The target is a YdhG-like domain-containing protein from Actinomycetota.

Target sequence: MESVDEYLAAQPDANRKALDRIRKIVKKTLPGSEDAYSYAIIGFRYNKKFVIYISGWQDHLSFHGFSVPLGNELVAKYPAFLKLKGRTLHFQPKPDIPEQMVRELVLARVAELGL

Starting minibinder sequence: MSFGDAERLIRRELAGSPDLAERIARRVRRRPHRIKSLAVFFRVLRIIARGAAENPEPDAVDPVELVYERIPHYQ

Predicted structure:
Amino acid sequence: MESVDEYLAAQPDANRKALDRIRKIVKKTLPGSEDAYSYAIIGFRYNKKFVIYISGWQDHLSFHGFSVPLGNELVAKYPAFLKLKGRTLHFQPKPDIPEQMVRELVLARVAELGL
Amino acid sequence: MSFGDAERLIRRELAGSPDLAERIARRVRRRPHRIKSLAVFFRVLRIIARGAAENPEPDAVDPVELVYERIPHYQ
């Protein structure tokens, strides 16, 4: 597979729905951002820099592409939804993932990148 | 497969990124048996190498965590 659309089509239904919802939240938060297939997962570029990545696996979904301090801050604020594994935030493909959580991660990444 | 085979592949495919190669080799050394196919591992290393070239920000994506998430997915 070589595209974001192909990646999503290959996901289990629950994963695809959650990832697609997050994709929409990111684009709403950062108008002018674009999704790109990179690391064989979904990346989001804004002003030519990757802000975050999202991915779907057999038993979890992940956020990637943020600093260790930002990961620690986010899991401390949303411990019911997120687990930190190294520099990766693991979560489950539930319909009640808070839109604000996704927005906060994205905006904090924009600030980390000085955009 | 043996760690020696995995290490040689890591060093070869990530020759341009020796710090990245070392981090991956350390993690693989702990659990070399999780890699059942050099062909699969080569594919994963190519994905990591390409992604790192597309994003010059160091450590933006934890490539070691991505290896361990991805290996079970392909095996």
């Amino acid at each position: 597979m070589e595209s974001v659309d192909e990646y999503l089509a290959a996901q289990p239904d629950a994963n695809r729905k959650a990832l697609d919802r997050i994709r929409k939240i990111v684009k709403k938060t950062l108008p002018g951002s674009e999704d790109a297939y990179s690391y064989a997962i979904i990346g989001f570029r804004y002003n030519k820099k990757f802000v975050i990545y999202i991915s779907g696996w057999q038993d979890h979904l992940s956020f990637h592409g943020f600093s260790v301090p930002l990961g620690n801050e986010l899991v401390a604020k949303y411990p019911a939804f997120l687990k930190l594994k190294g520099r990766t935030l693991h979560f489950q493909p539930k319909p009640d993932i808070p839109e604000q959580m996704v927005r906060e991660l994205v905006l904090a990444r924009v600030a980390e990148l000085g955009l | 497969m043996s760690f020696g085979d995995a290490e040689r592949l890591i060093r070869r495919e990530l020759a341009g990124s020796p710090d990245l190669a070392e981090r991956i080799a350390r993690r693989v050394r702990r659990r070399p048996h999780r890699i059942k196919s050099l062909a699969v591992f080569f594919r994963v290393l190519r994905i990591i190498a390409r992604g790192a070239a597309e994003n010059p920000e160091p450590d933006a994506v934890d490539p070691v965590e991505l290896v361990y998430e991805r290996i079970p997915h392909y095996q």

Nothing here was measured: all structures and outcomes are computer predictions.

## Candidate 1

The template, meaning the best design so far, is initially the starting binder. Its loop residue Lys36 has no steady target contact, while Gly51, in helix 3, grazes target Ser38 and Tyr39. Is the Lys36Arg/Gly51Arg variant a stronger binder?

No, it is predicted to be weaker. Binder Arg36 stays clear of the target. Arg51 hydrogen-bonds to target Ser38 and rests against Tyr39 and Phe50, but the binder shifts, and its Ala52, Glu54 and Asn55 lose hydrogen bonds. Crowding is a plausible cause.

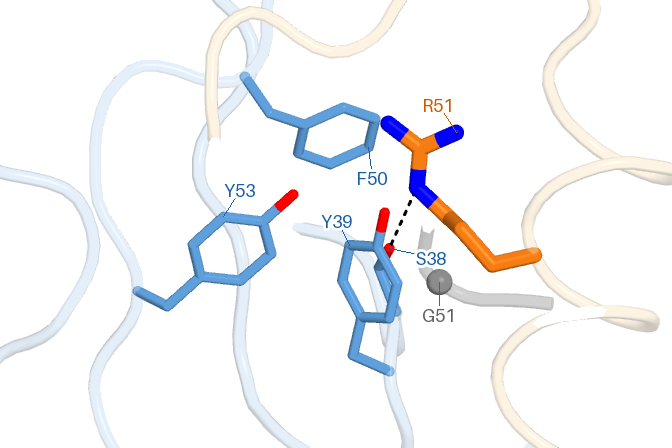
Gly51Arg beside target Ser38, Tyr39 and Phe50, with the old side chain gray, the new one orange and target residues blue. Dashes in these pictures mark polar contacts in a single prediction; the text goes by what most predictions agree on, which may be fewer bonds.

## Candidate 2

In the binder's loop after helix 3, Asn55 touches target Phe50 and hydrogen-bonds to Tyr53; Val61 lies against target Tyr39 and Tyr53. How does predicted affinity change with Asn55Ser/Val61Leu?

It falls. Leu61 additionally reaches target His64, but Ser55 lacks the bond to Tyr53, perhaps because serine is too short. Binder Glu57 also loses its salt bridge to target Arg109. Either substitution could be responsible.

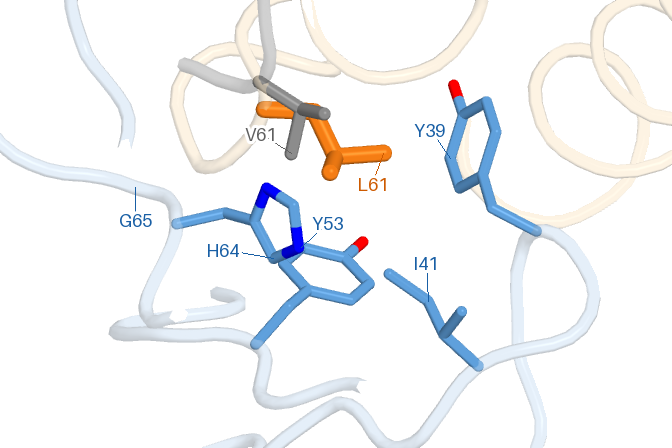
Val61Leu among target Tyr39, Tyr53 and His64.

## Candidate 3

Binder Gly51 sits just off target Ser38 and Tyr39. Would Gly51Arg alone be a step backward?

Yes, predicted binding worsens greatly, and the binder cannot be placed reliably. Glycine has no side chain and lets a helix approach closely, so arginine probably demands space that is unavailable.

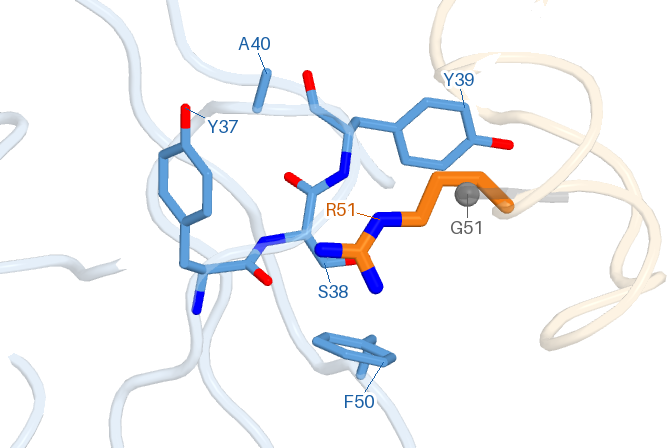
Gly51Arg laid onto the template's pose, near target Ser38, Tyr39 and Phe50.

## Candidate 4

Binder Glu54, in helix 3, hydrogen-bonds to target Ser38, and loop residue Glu57 pairs with target Arg109. What would you expect Glu54Gln/Glu57Val to do to binding?

Probably weaken it, according to the prediction. Gln54 has no lasting contact, and Val57 merely brushes target Tyr39. Removing the two acids costs their polar interactions, though the separate effects are unknown.

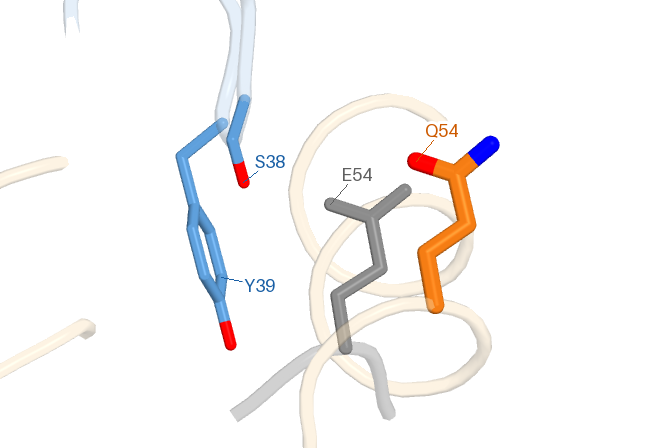
Glu54Gln near target Ser38 and Tyr39.

## Candidate 5

Binder Gly51 makes only glancing contact with target Ser38 and Tyr39. Does Gly51Glu give a stronger binder?

No, a far weaker one is predicted. Glu51 hydrogen-bonds to target Ser38 and the Tyr39 backbone, but the pose moves, and binder Ala52 and Glu54 lose their bonds to those same residues. Since both charges fare badly here, size is the likelier problem.

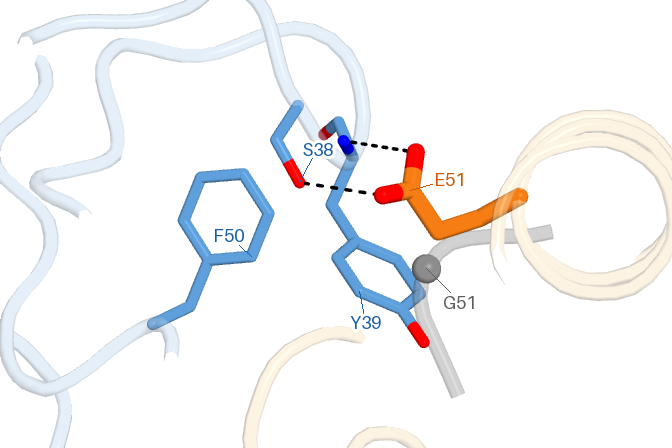
Gly51Glu beside target Ser38, Tyr39 and Phe50.

## Candidate 6

Binder Ile48, in helix 3, lightly touches target Tyr39. What happens to predicted affinity with Ile48Leu?

It holds steady, so the template stays. Leu48 sits more fully against that tyrosine, while binder Arg70 loses its bond to the target's Ala40 backbone. These similarly sized hydrophobic residues seem interchangeable here.

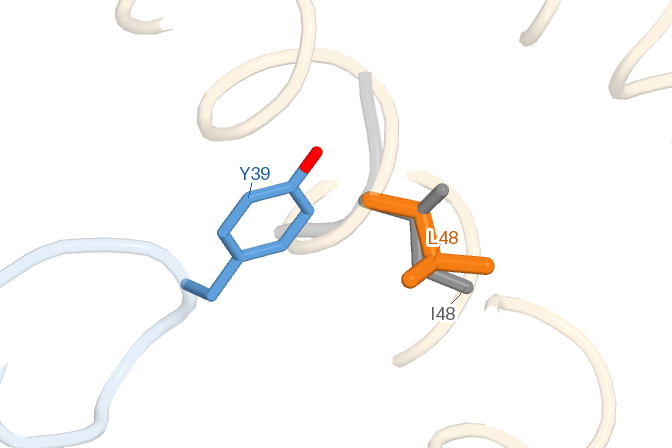
Ile48Leu next to target Tyr39.

## Candidate 7

Binder Arg70, in helix 4, hydrogen-bonds to the backbone of target Tyr39 and Ala40 and leans on Ala40 and Trp57. Would Arg70Glu set the binder back?

Yes, modelled binding worsens. In a shifted pose, Glu70 touches target Trp57 and His64 and hydrogen-bonds to His60, Ser62 and His90. Binder Glu69 already used those polar partners and now loses its bond to His60, suggesting that the neighboring acids compete.

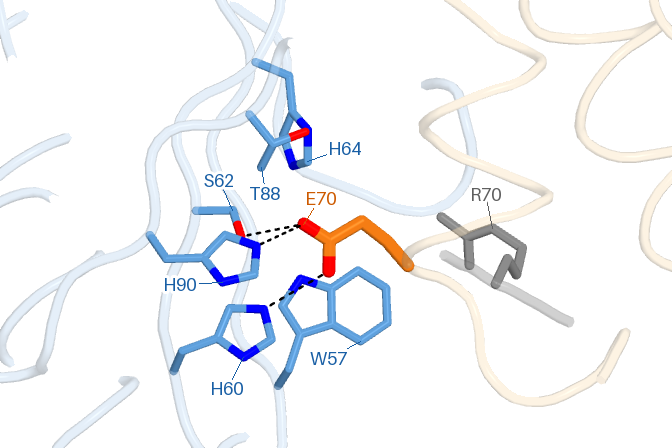
Arg70Glu near target Trp57, His60, Ser62 and His90, with the old binder laid onto the new pose.

## Candidate 8

In the binder's loop, Glu57 forms a salt bridge with target Arg109, and Val61 contacts target Tyr39 and Tyr53. What, if anything, should Glu57Tyr/Val61Trp do to binding?

Probably nothing: the prediction is about level, and the template stays. Tyr57 gives up the bridge and only skims target Tyr39, whereas Trp61 keeps valine's partners and adds target His64 and Gly65. Position 61 apparently has room for a large ring, whose contacts may offset the lost bridge.

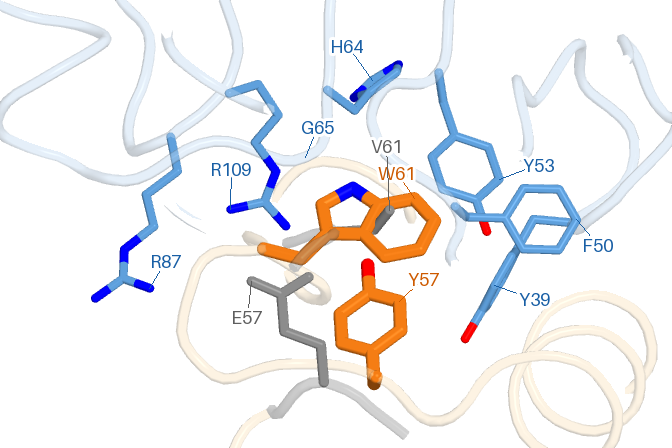
Glu57Tyr/Val61Trp among target Tyr39, Tyr53, His64, Gly65 and Arg109.

## Candidate 9

Binder Ile47, in helix 3, covers target Tyr39 and Ala40; His73, in helix 4, rests on target Trp57. Does the Ile47Ser/His73Phe variant bind more strongly?

No, less strongly in the prediction. The pose changes, with Phe73 touching target Pro12 as well as Trp57, and Ser47 retaining only Ala40. Losing hydrophobic cover over target Tyr39 may hurt, but neither substitution is isolated.

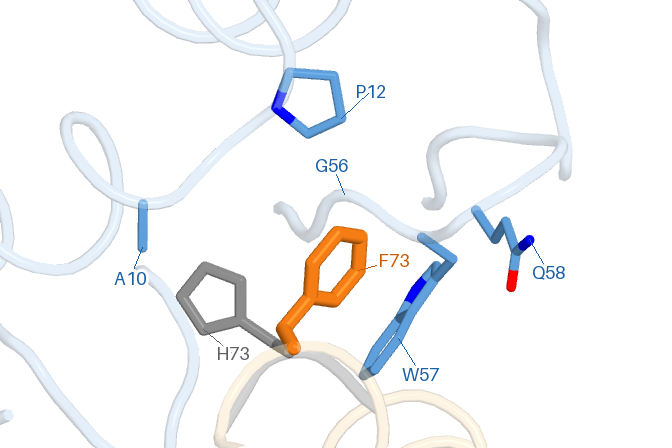
His73Phe near target Pro12 and Trp57, with the old binder laid onto the new pose.

## Candidate 10

Neither binder Lys36, in a loop, nor Leu38, early in helix 3, steadily contacts the target. How does predicted affinity respond to Lys36Arg/Leu38Pro?

It rises, and this becomes the template. Neither new residue touches the target steadily, yet the binder repositions. Its Glu57 leaves target Arg109 for Lys49, its Ala60 backbone bonds to Arg109, and its Pro63 meets target Tyr39. Proline's restricted backbone might influence how helix 3 sits, but the contacts do not explain the gain or assign it to either substitution.

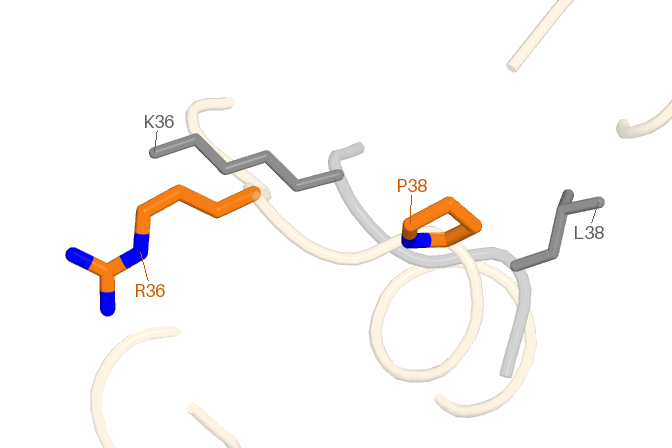
Lys36Arg/Leu38Pro, with the old binder laid onto the new pose and no target residue close enough to draw.

## Candidate 11

Binder Glu54 now just brushes target Tyr37 and Ser38, and Val61 lies against target Tyr53. Is Glu54Arg/Val61Lys a step backward?

Yes, a large one by prediction, with no dependable placement of the binder. Lysine may be ill suited to a largely hydrophobic site near target Arg109, though the charge reversal at binder position 54 could also matter.

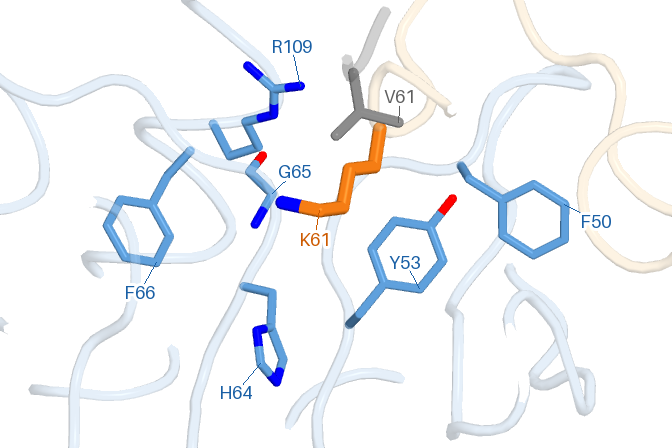
Val61Lys laid onto the template's pose, near target Tyr53, His64 and Arg109.

## Candidate 12

In this template, binder Gly51 grazes only target Tyr39. What would you expect from Gly51Arg here?

Much weaker predicted binding, again without a trustworthy pose. The rearranged interface apparently still leaves too little room for a long side chain.

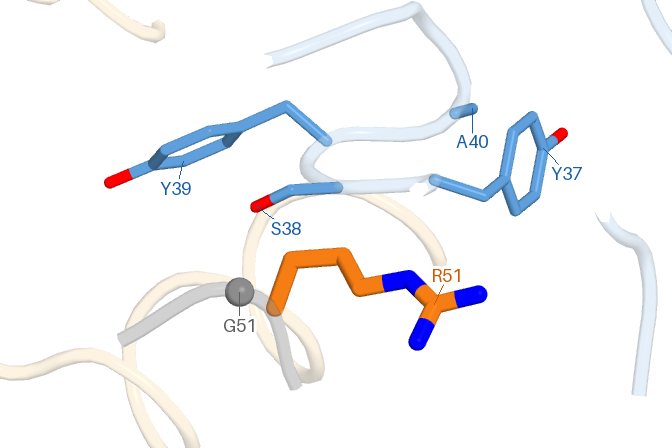
Gly51Arg near target Tyr37, Ser38, Tyr39 and Ala40.

## Candidate 13

Binder Ala60, in the loop, hydrogen-bonds through its backbone to target Arg109. Does Ala60Leu make a stronger binder?

No, a weaker one is predicted. The pose shifts and that bond disappears, leaving Leu60 in faint contact with target Gly65, Arg87, Arg109 and Leu113. A small side chain probably lets the loop's backbone get close enough to bond.

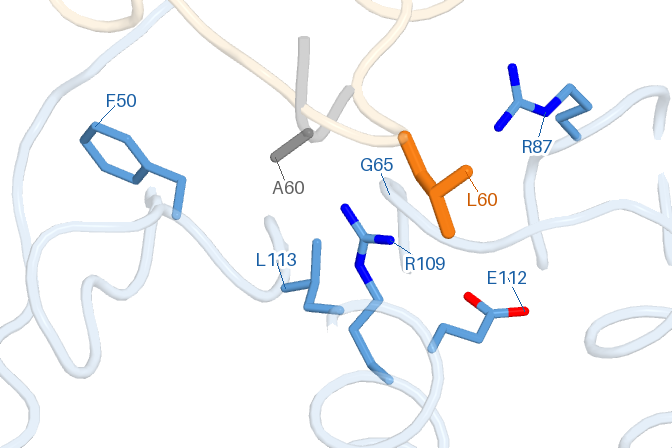
Ala60Leu among target Gly65, Arg87, Arg109 and Leu113.

## Candidate 14

Binder Ile47 rests on target Tyr39 and Ala40, and Tyr74, in helix 4, on target Trp57. Which way does predicted affinity move with Ile47Val/Tyr74Ile?

It falls sharply. Val47 keeps its partners, but Ile74 has no steady contact, and the binder moves, breaking the salt bridge between its Glu65 and target Arg87. Losing the aromatic contact may contribute, although shortening residue 47 could too.

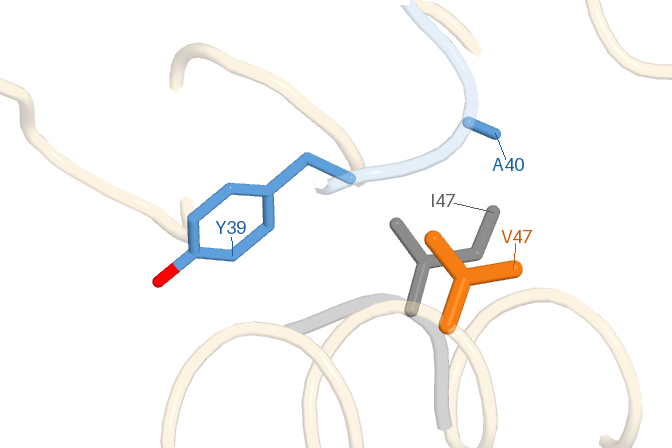
Ile47Val beside target Tyr39 and Ala40.

## Candidate 15

Binder Val67, in helix 4, presses against target Tyr39. Would Val67Ala be a setback?

Yes, computed binding worsens. Ala67 scarcely reaches the ring, and binder Glu65 and Glu69 lose interactions with target Arg87. Valine's extra bulk likely helps seat the helix.

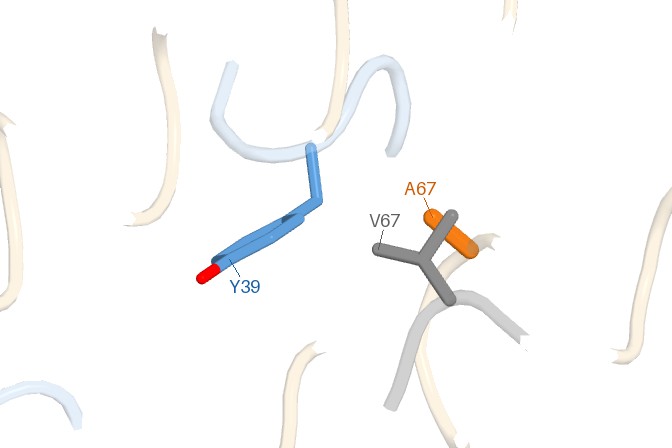
Val67Ala next to target Tyr39.

## Candidate 16

Binder Glu69, in helix 4, now lies along target Gly86 and Arg87, hydrogen-bonding to the Arg87 backbone and to Thr88. What should Glu69Asp do to binding strength?

The prediction is that it weakens. Asp69 holds no steady contact, and binder His73 loses target His60. The charge is unchanged, so the missing carbon's worth of reach probably matters.

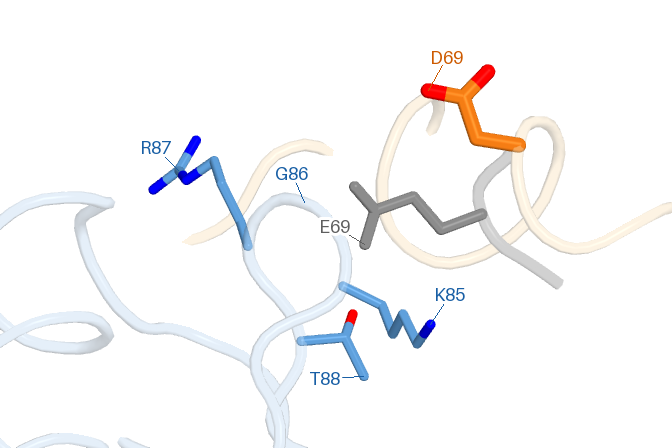
Glu69Asp near target Gly86, Arg87 and Thr88.

## Candidate 17

Binder Leu66, in helix 4, nestles against target Tyr39, Tyr53 and His64. Is Leu66Ile a stronger binder?

No, it is modelled as weaker. Ile66 keeps only Tyr39, and the binder slides, regaining some starting contacts while losing newer ones. Isoleucine branches nearer the backbone, which may fit this site less well.

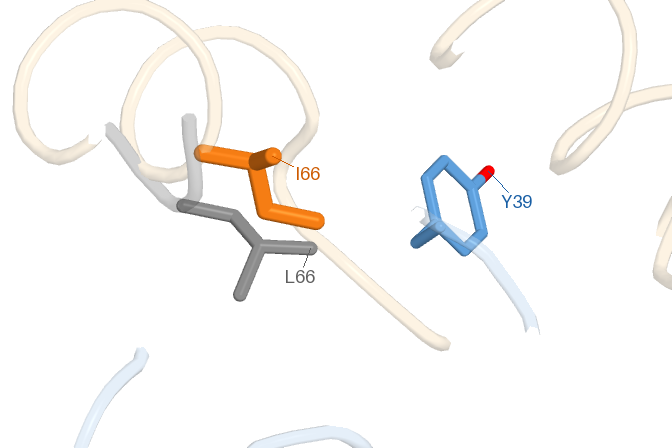
Leu66Ile beside target Tyr39, with the old binder laid onto the new pose.

## Candidate 18

Binder Arg70 now hydrogen-bonds to the target's Tyr39 backbone and contacts Ile41 and Trp57. How does predicted affinity change with Arg70Leu?

It rises greatly, making this the template. Leu70 touches only target Trp57, but the binder resettles: its Ile48 meets target Tyr39, its Glu54 bonds to Ser38, and its Glu57 reaches Leu113. Set beside Arg70Glu, this suggests that an uncharged, hydrophobic side chain suits the tryptophan better than either charge, even at the cost of hydrogen bonds.

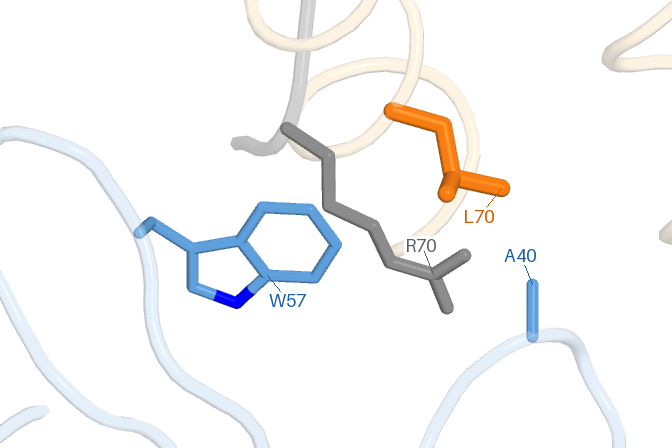
Arg70Leu near target Ala40 and Trp57, with the old binder laid onto the new pose.

## Candidate 19

Binder Gly51 skims target Tyr39, while Val61 contacts target Tyr39 and Tyr53 and bonds through its backbone to Arg87. Would Gly51Arg/Val61Ile be a step backward?

Yes, predicted binding worsens greatly. In a displaced pose, Ile61 retains only target Tyr53. Arg51 engages target Ser38, Tyr39 and Phe50, but binder Ala52 and Glu54 lose their hydrogen bonds. Earlier results make arginine the main suspect, without clearing isoleucine.

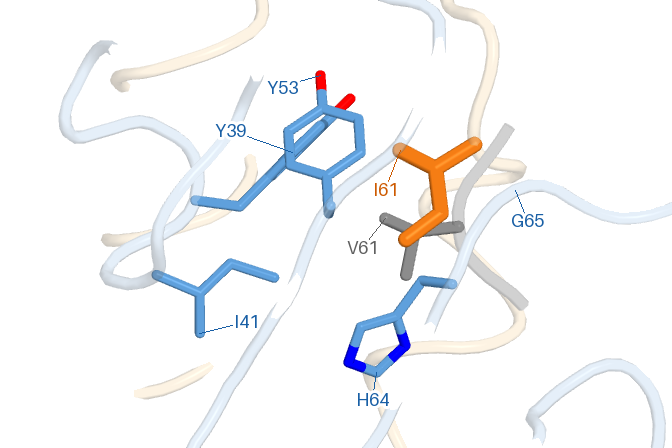
Val61Ile among target Tyr39, Tyr53 and His64.

## What the target wants

The best design is candidate 18, carrying Lys36Arg/Leu38Pro/Arg70Leu. It has a confidently modelled interface and is predicted to bind far better than the starting design.

Final sequence: MSFGDAERLIRRELAGSPDLAERIARRVRRRPHRIRSPAVFFRVLRIIARGAAENPEPDAVDPVELVYELIPHYQ

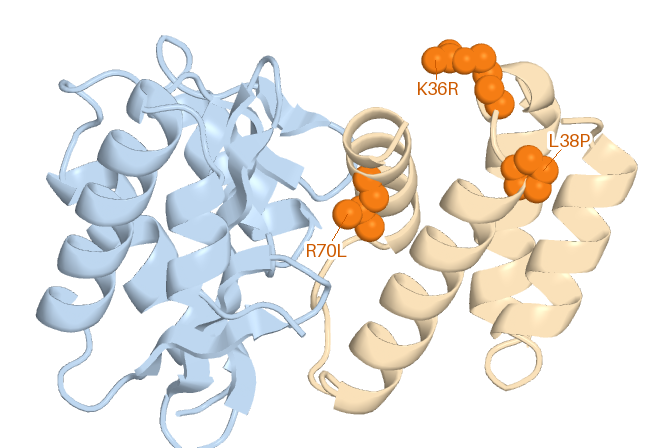
The final complex, with the target pale blue, the binder pale orange and the side chains that differ from the start as orange spheres.

The predictions favor hydrophobic cover for the target's exposed aromatic residues. Binder Ile47, Ile48, Val61 and Leu66 surround target Tyr39, while Leu66, Leu70 and His73 lie against target Trp57. Leucine is the preferred residue tried at binder positions 66 and 70, and serves as well as isoleucine at 48. Position 61 appears to tolerate tryptophan. Arg36 and Pro38 are favored as a pair, for reasons that remain unclear.

Polar contacts frame this core. Binder Ala52 bonds through its backbone to target Tyr39, Glu54 bonds to target Ser38, and Asn55 to target Tyr53. The binder's loop backbone engages target Phe66, Arg87 and Arg109, and position 60 seems best kept small. Binder position 69 favors glutamate's reach, extending in the final design to target Trp57, His60 and Ser62.

Above all, the predictions favor keeping glycine at binder position 51, where long side chains can add contacts yet lower modelled affinity. They also argue against a charge at 70, shortening Val67 or Glu69, and the pairs Glu54Arg/Val61Lys and Ile47Val/Tyr74Ile.